# Edits to a minibinder against a Bacteroides 1,4-dihydroxy-2-naphthoyl-CoA hydrolase

Target hydrolase sequence: MGNLGIQYTYASSGRIEAVMPVDKRTRQPFGILHGGATLALAETVAGMGSILICEPDEIIVGMQVSGNHLSSAHEGDTVRAVGTIIHKGRSSHVWNVDVFTSTDKLISSIRVVNSVLKKK

Starting binder sequence: GIAAAQAFVRDFARKLARQEGLNVEKLDDNTYALFEPGRGPENPAIVVPGWPVDPDSDEVAVTLDITYYDNQ

In silico complex, binder last:
Amino acid sequence: MGNLGIQYTYASSGRIEAVMPVDKRTRQPFGILHGGATLALAETVAGMGSILICEPDEIIVGMQVSGNHLSSAHEGDTVRAVGTIIHKGRSSHVWNVDVFTSTDKLISSIRVVNSVLKKK
Amino acid sequence: GIAAAQAFVRDFARKLARQEGLNVEKLDDNTYALFEPGRGPENPAIVVPGWPVDPDSDEVAVTLDITYYDNQ
């Protein structure tokens, strides 16, 4: 997802934040951020979060992404995703990813589930 | 602190390389190159630079400027 302009502004154990511009790569024809791009942002952010917290012998595989689009962001804005670990299990990670406009308006709240596999 | 943040970035780069099936090599104290087997760090698939969010803080938190390359 590097070609969507995602920049990670904060990463620690259990929390990860990124920004993504709303431009031609991420918008619908009327200059509104595409809901699918918001889901892709959340999935990317949570996947990276899981890699940050996993054990060295673990592999992260996406399992489920679901969420609600609550408001709109427009071309020219930069949205901010905030990922917080909800559950770090032996075989799964559950993340909440909230996405905000540059003025801190919540536009999406997304749940991401990643599977955790051991690599031999 | 700066050292803890550098260790965090190192550990992350190694885990990302394992996830992607890539080799990893340190370019400098804050930057790692991830590259395909059979290539070298001068032809990376991913570059992972990272810096402490607050070098004076006890919190281990970093910014990451991850770049993916289209290698043929």

All structures and outcomes described here are computational predictions rather than laboratory measurements.

## 1. Lys15 to Arg, Arg18 to Leu, Leu64 to Ile

With these edits, predicted affinity falls far below that of the baseline, the best design so far. In the baseline's first helix, Lys15 hydrogen-bonds to the target backbone at Leu52 and Cys54, and Arg18 does so at Pro56. In the binder's fourth strand, Leu64 makes backbone hydrogen bonds with target Gln7 and Tyr8. The mutant has no reliable pose, and no single edit can be blamed.

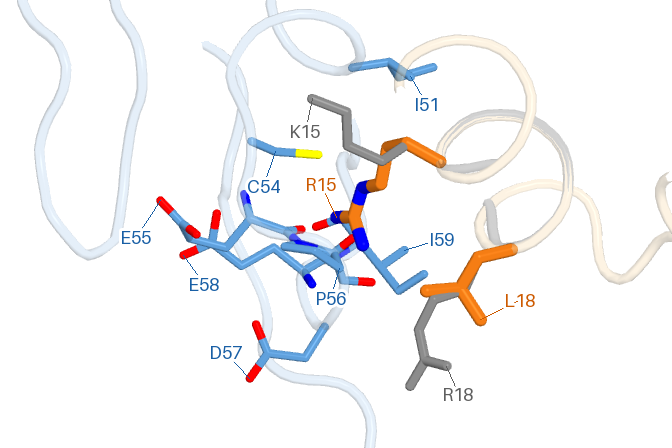
Lys15 to Arg and Arg18 to Leu, overlaid on the baseline pose near target Cys54 and Pro56, with old side chains gray, new ones orange and target residues blue. Here and below, any dashes link polar atoms that lie close in one sampled model; the text counts only contacts that most of the models share.

## 2. Arg39 to Gly

Given this edit, the mutant is expected to match the baseline in binding. Neither residue at this binder loop position contacts the target consistently. Binder Arg18 loses contact with target Lys119, and binder Leu64 its bond to target Gln7, without evident cost.

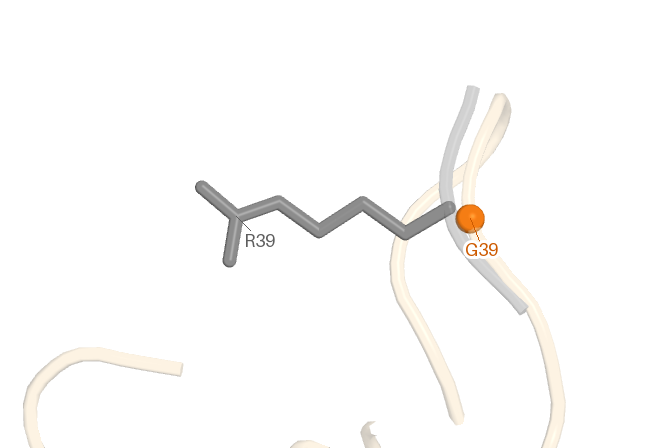
Arg39 to Gly, with no target residue close enough to draw.

## 3. Arg18 to Gln

This mutant seems, by prediction, to bind less strongly than the baseline. Besides bonding to target Pro56, the arginine lies against target Asp57 and Lys119, whereas glutamine makes no lasting contact. Its shorter, polar side chain may be poorly suited to spanning this patch.

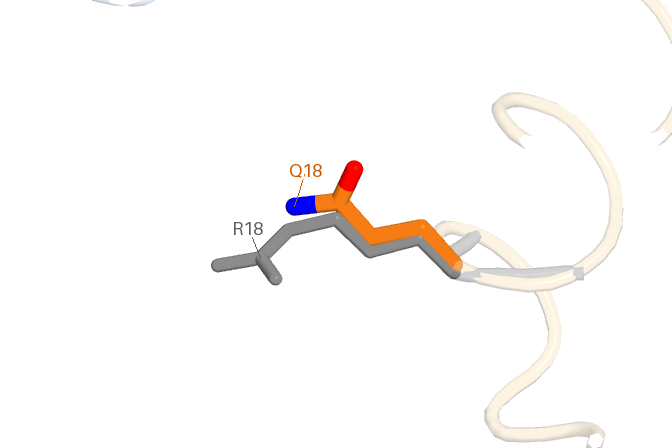
Arg18 to Gln, overlaid on the mutant pose, with no target residue close enough to draw.

## 4. Phe12 to Met, Val53 to Thr, Leu64 to Tyr

Modelled affinity worsens sharply with these edits, and no dependable pose emerges. In the baseline, Phe12 of the first helix covers target Met48, Ile51 and Leu52, loop residue Val53 touches target Tyr10, and Leu64 pairs with the target strand. Losing an aromatic ring, adding polarity or crowding the strand could each contribute.

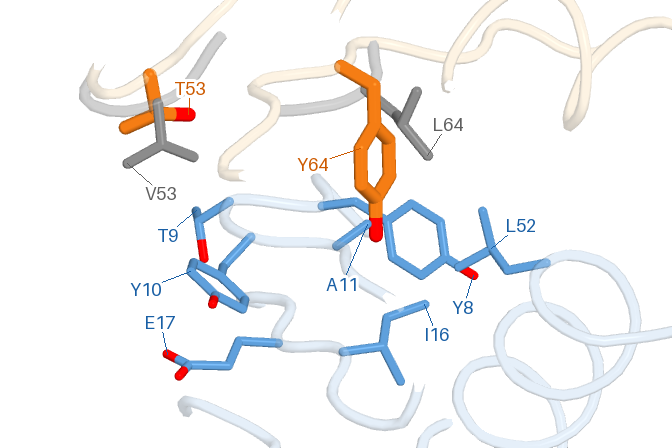
Leu64 to Tyr and Val53 to Thr, overlaid on the baseline pose near target Tyr8 and Tyr10.

## 5. Ile66 to Arg

Given this edit, the mutant is expected to fall short of the baseline in binding. Ile66, in the binder's fourth strand, rests against target Tyr8 and Met48, while arginine finds no stable partner. A charged group probably suits this hydrophobic surface poorly.

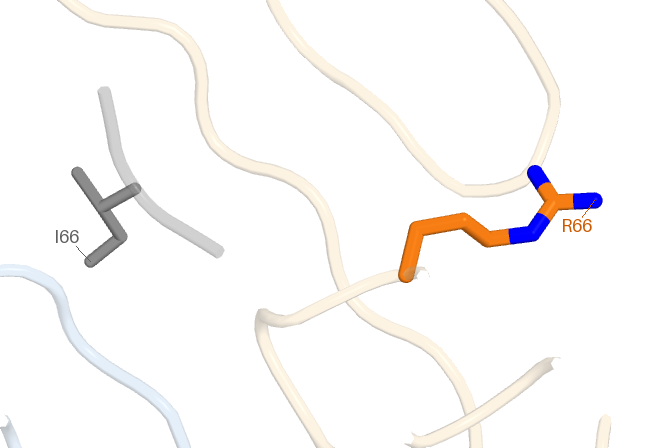
Ile66 to Arg, overlaid on the mutant pose, with no target residue close enough to draw.

## 6. Phe8 to Leu

This mutant appears to bind about as strongly as the baseline in the prediction. Phe8, in the binder's first helix, contacts target Ala11, Ser12 and Leu52, and leucine retains only Leu52. The ring therefore seems dispensable when another hydrophobic group takes its place.

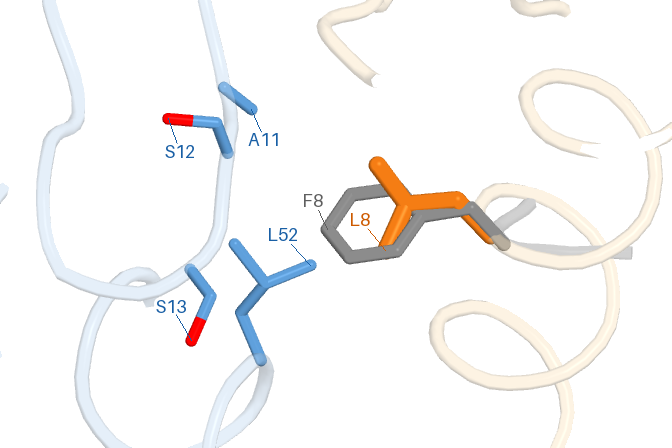
Phe8 to Leu beside target Ala11, Ser12 and Leu52.

## 7. Ala61 to Asn

Predicted affinity worsens with this edit. Alanine in this binder loop touches target Tyr10; asparagine adds a hydrogen bond to it and reaches target Ser12. However, binder Glu59 loses its own bond to Tyr10, and binder Ile66 leaves target Met48. The new bond may simply displace a more useful one.

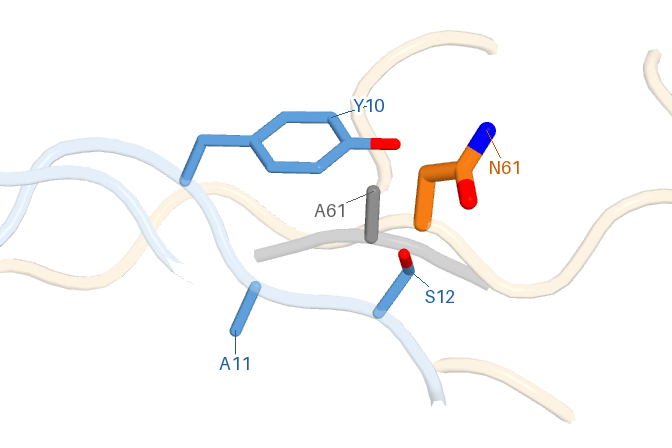
Ala61 to Asn beside target Tyr10 and Ser12.

## 8. Arg18 to Met

Given this edit, the mutant is expected to equal the baseline in binding. Methionine gives up the hydrogen bond to target Pro56 but lies along target Pro56, Asp57, Ile59 and Lys119. Taken with the glutamine result, this suggests that an extended nonpolar surface can substitute for arginine's charge and hydrogen bond.

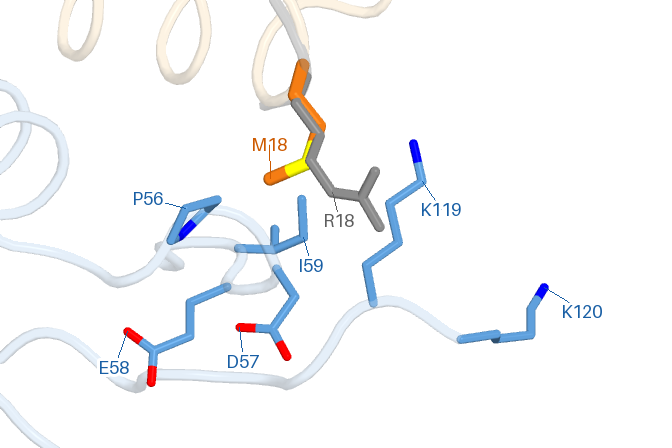
Arg18 to Met near target Pro56, Asp57, Ile59 and Lys119.

## 9. Lys15 to Met

This mutant seems to bind less strongly than the baseline, as modelled. Methionine touches target Ile51 and Leu52 but cannot donate lysine's hydrogen bonds to the backbone of target Leu52 and Cys54. The pose shifts, and binder Phe12 and Leu16 both lose target Ile51. Lysine's amino group probably fixes the binder in place by capping the end of the target helix.

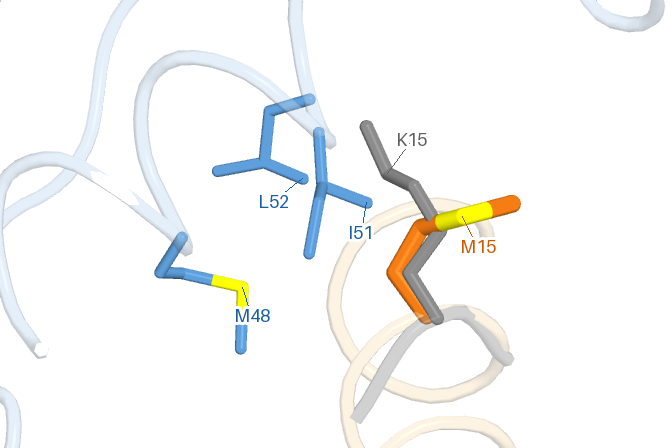
Lys15 to Met, overlaid on the mutant pose near target Met48, Ile51 and Leu52.

## 10. Val62 to Ser

Computed affinity drops steeply with this edit, leaving no trustworthy pose. Val62, in the binder's fourth strand, pairs backbone to backbone with target Ala11. Serine could form the same bond, so the contacts alone do not explain the loss. Valine's branched, hydrophobic side chain may help hold the strand in shape.

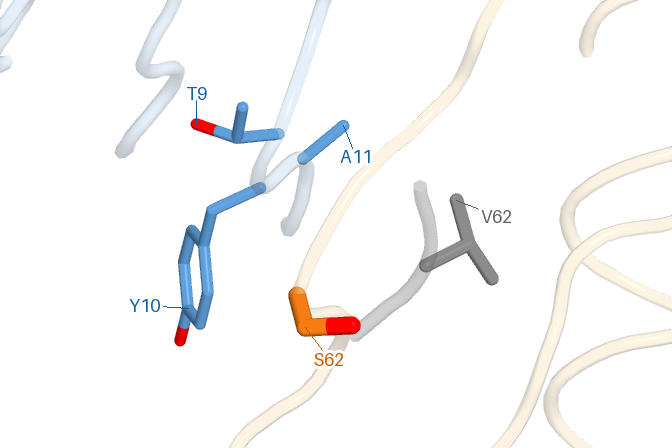
Val62 to Ser, overlaid on the baseline pose near target Tyr10 and Ala11.

## 11. Phe12 to Ile, Arg18 to Val, Ala61 to Met

Given these edits, the mutant is expected to bind more weakly than the baseline. Of phenylalanine's partners on the target helix, binder Ile12 keeps only Leu52. Binder Val18 merely grazes target Pro56, Ile59 and Lys119. Binder Met61 adds contact with target Ser12, but binder Glu59 again loses its bond to target Tyr10. Any of these changes could be responsible.

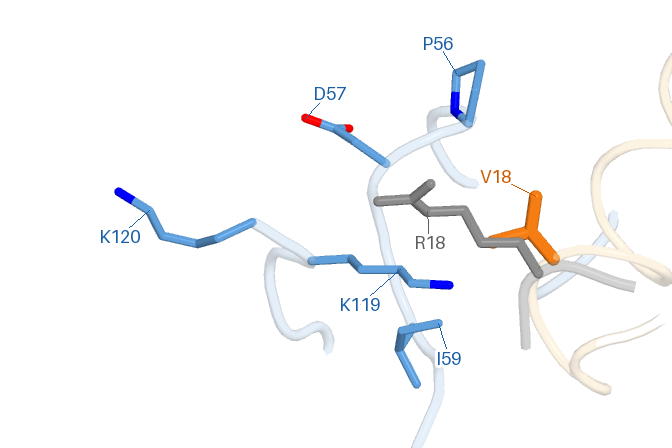
Arg18 to Val near target Pro56, Ile59 and Lys119.

## 12. Glu36 to Leu

This mutant appears to bind more strongly than the baseline in the prediction, and it becomes the new baseline. Neither residue at this binder loop position engages the target steadily. Binder Lys15 gains contact with target Ile51, but it also does so in mutants that bring no benefit, so the contacts leave the improvement unexplained.

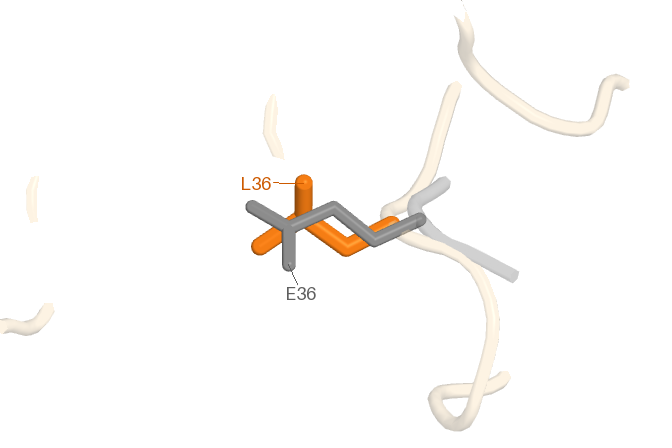
Glu36 to Leu, with no target residue close enough to draw.

## 13. Phe8 to Leu, Phe12 to Trp, Leu16 to Glu

Predicted affinity worsens greatly with these edits, and the binder cannot be placed with confidence. The original residues together cover target Met48, Ile51 and Leu52. Because leucine at binder position 8 is tolerated in mutant 6, the likelier causes are tryptophan's bulk or glutamate's charge against this hydrophobic patch, although neither is tested alone.

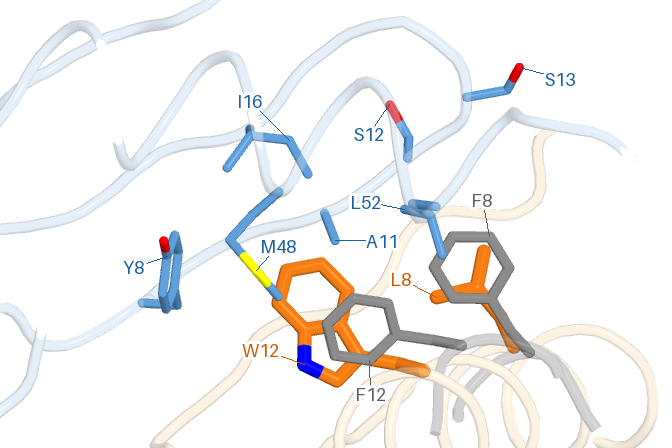
Phe12 to Trp and Phe8 to Leu near target Tyr8, Met48 and Leu52.

## 14. Leu64 to Arg

Given this edit, the mutant is expected to fall far short of the baseline in binding. Binder Leu64 pairs with the backbone of target Tyr8 and touches target Ala11, whereas arginine yields no reliable pose. Mutants carrying isoleucine or tyrosine here, among other edits, fare similarly, which hints that both leucine's shape and its hydrophobicity matter.

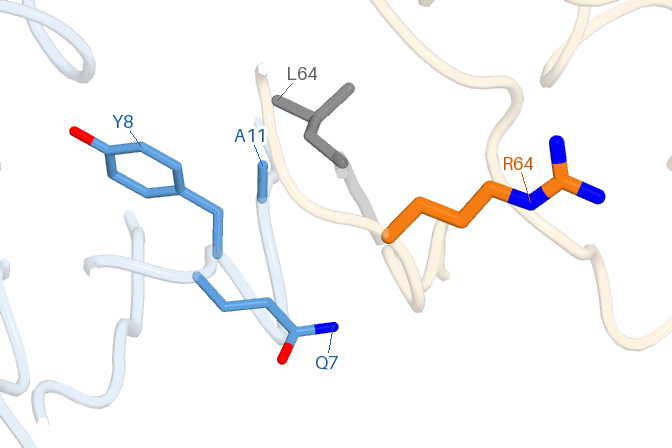
Leu64 to Arg, overlaid on the baseline pose near target Gln7, Tyr8 and Ala11.

## 15. Thr63 to Gln

This mutant seems, by prediction, to bind less strongly than the baseline. Thr63, in the binder's fourth strand, sits against target Thr9, which glutamine only brushes. New hydrogen bonds join binder Leu64 to target Thr9 and binder Asp65 to target Gln7, but those from binder Lys15 to target Ile51 and binder Glu59 to target Tyr10 disappear. Compact, branched threonine may support the strand pairing better.

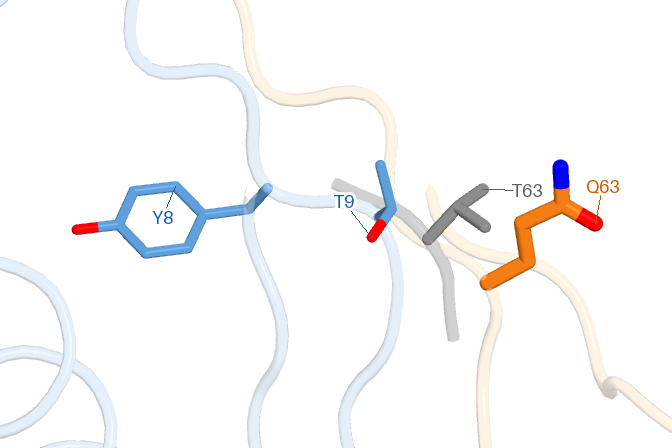
Thr63 to Gln beside target Tyr8 and Thr9.

## 16. Phe8 to Met

Modelled affinity improves with this edit, which joins Leu36 in the baseline. Methionine keeps the ring's contacts with target Ser12 and Leu52. Nearby, binder Val60 gains a backbone hydrogen bond to target Ser12, while binder Glu59 and Leu64 settle against target Tyr10 and Tyr8, respectively. Slimmer than phenylalanine and longer than leucine, methionine may let the strands sit closer while still filling the site.

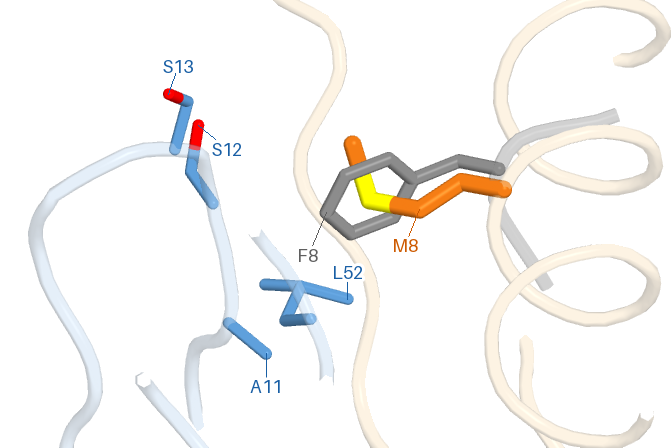
Phe8 to Met beside target Ser12 and Leu52.

## 17. Glu59 to Leu

Given this edit, the mutant is expected to bind far more weakly than the baseline, and no convincing pose is found. Glu59, in a binder loop, both touches and hydrogen-bonds to target Tyr10. Leucine cannot form that side-chain bond. Its loss in mutants 7, 11 and 15 also accompanies weaker predicted binding, suggesting that it is an anchor.

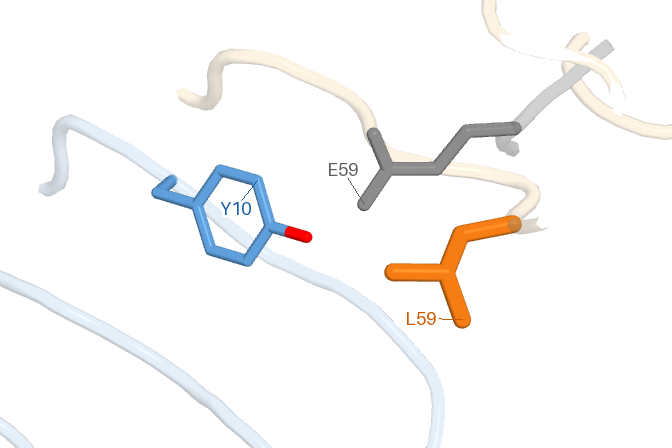
Glu59 to Leu beside target Tyr10.

## 18. Gln19 to Asn, Val47 to Thr, Pro49 to Arg

This mutant appears to bind more strongly than the baseline in the prediction, and all three edits are carried forward. In the binder's first helix, Asn19 preserves glutamine's contacts with target Ile51 and Ile60, including the hydrogen bond to the Ile60 backbone, and adds target Ile59. Binder Ile66 also regains target Met48. Positions 47 and 49, in the binder's third strand, have no consistent target contact before or after. The shorter amide may fit more snugly, but the edits cannot be credited separately.

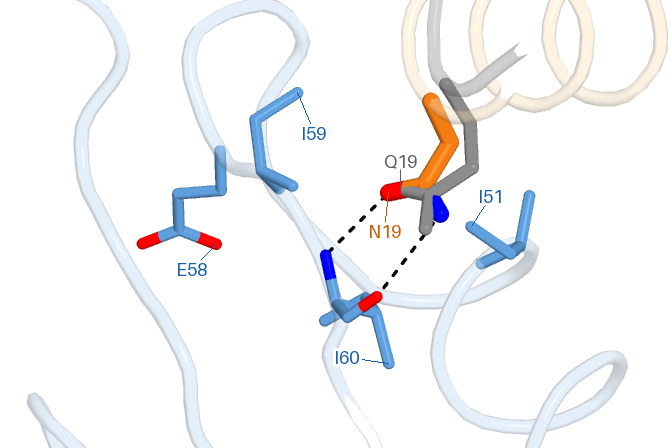
Gln19 to Asn near target Ile51, Ile59 and Ile60.

## 19. Lys15 to Leu

Predicted affinity falls sharply with this edit, and no reliable pose remains. In the baseline, binder Lys15 hydrogen-bonds to the backbone of target Ile51, Leu52 and Cys54. Leucine, like methionine, has no side-chain donor, which supports the inference that hydrophobic contact cannot replace this helix cap.

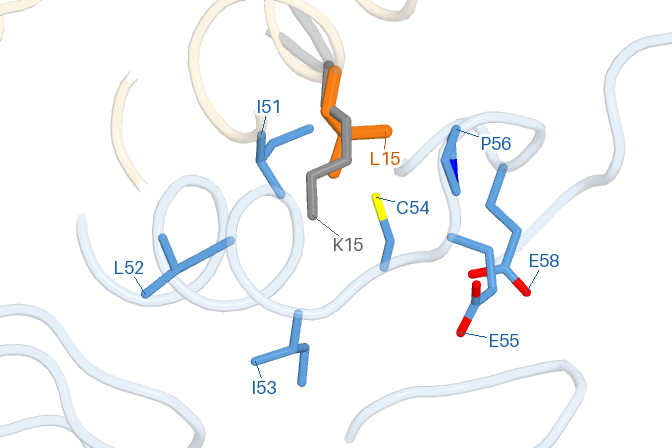
Lys15 to Leu, overlaid on the baseline pose near target Ile51, Leu52 and Cys54.

## Final design and target preferences

The best design is mutant 18, which carries Met8, Asn19, Leu36, Thr47 and Arg49. It has a confidently modelled interface and is predicted to bind far better than the starting binder.

Final binder sequence: GIAAAQAMVRDFARKLARNEGLNVEKLDDNTYALFLPGRGPENPAITVRGWPVDPDSDEVAVTLDITYYDNQ

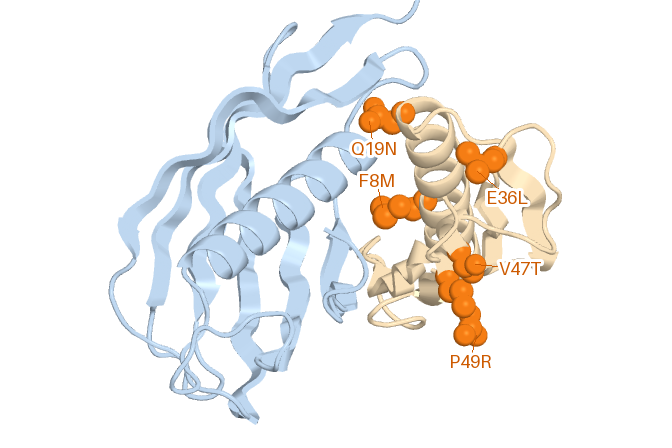
The final complex, with the target pale blue, the binder pale orange and side chains that differ from the start as orange spheres.

The predictions favor a binder that covers target Met48, Ile51 and Leu52 with hydrophobic helix residues, here Met8, Phe12 and Leu16, and caps that target helix with Lys15. Binder position 18 suits a long side chain, arginine or methionine, near target Pro56. An amide at binder position 19 reaches the backbone of target Ile60.

Along target Gln7 to Ser12, the predictions favor a paired binder strand with Val62, Thr63, Leu64 and Ile66, preceded by a small Ala61 and by Glu59 bonded to target Tyr10. They disfavor nonpolar replacements for binder Lys15 or Glu59, arginine at binder positions 64 or 66, serine at 62, glutamine at 18 or 63, and new hydrogen bonds that come at the expense of the existing anchors.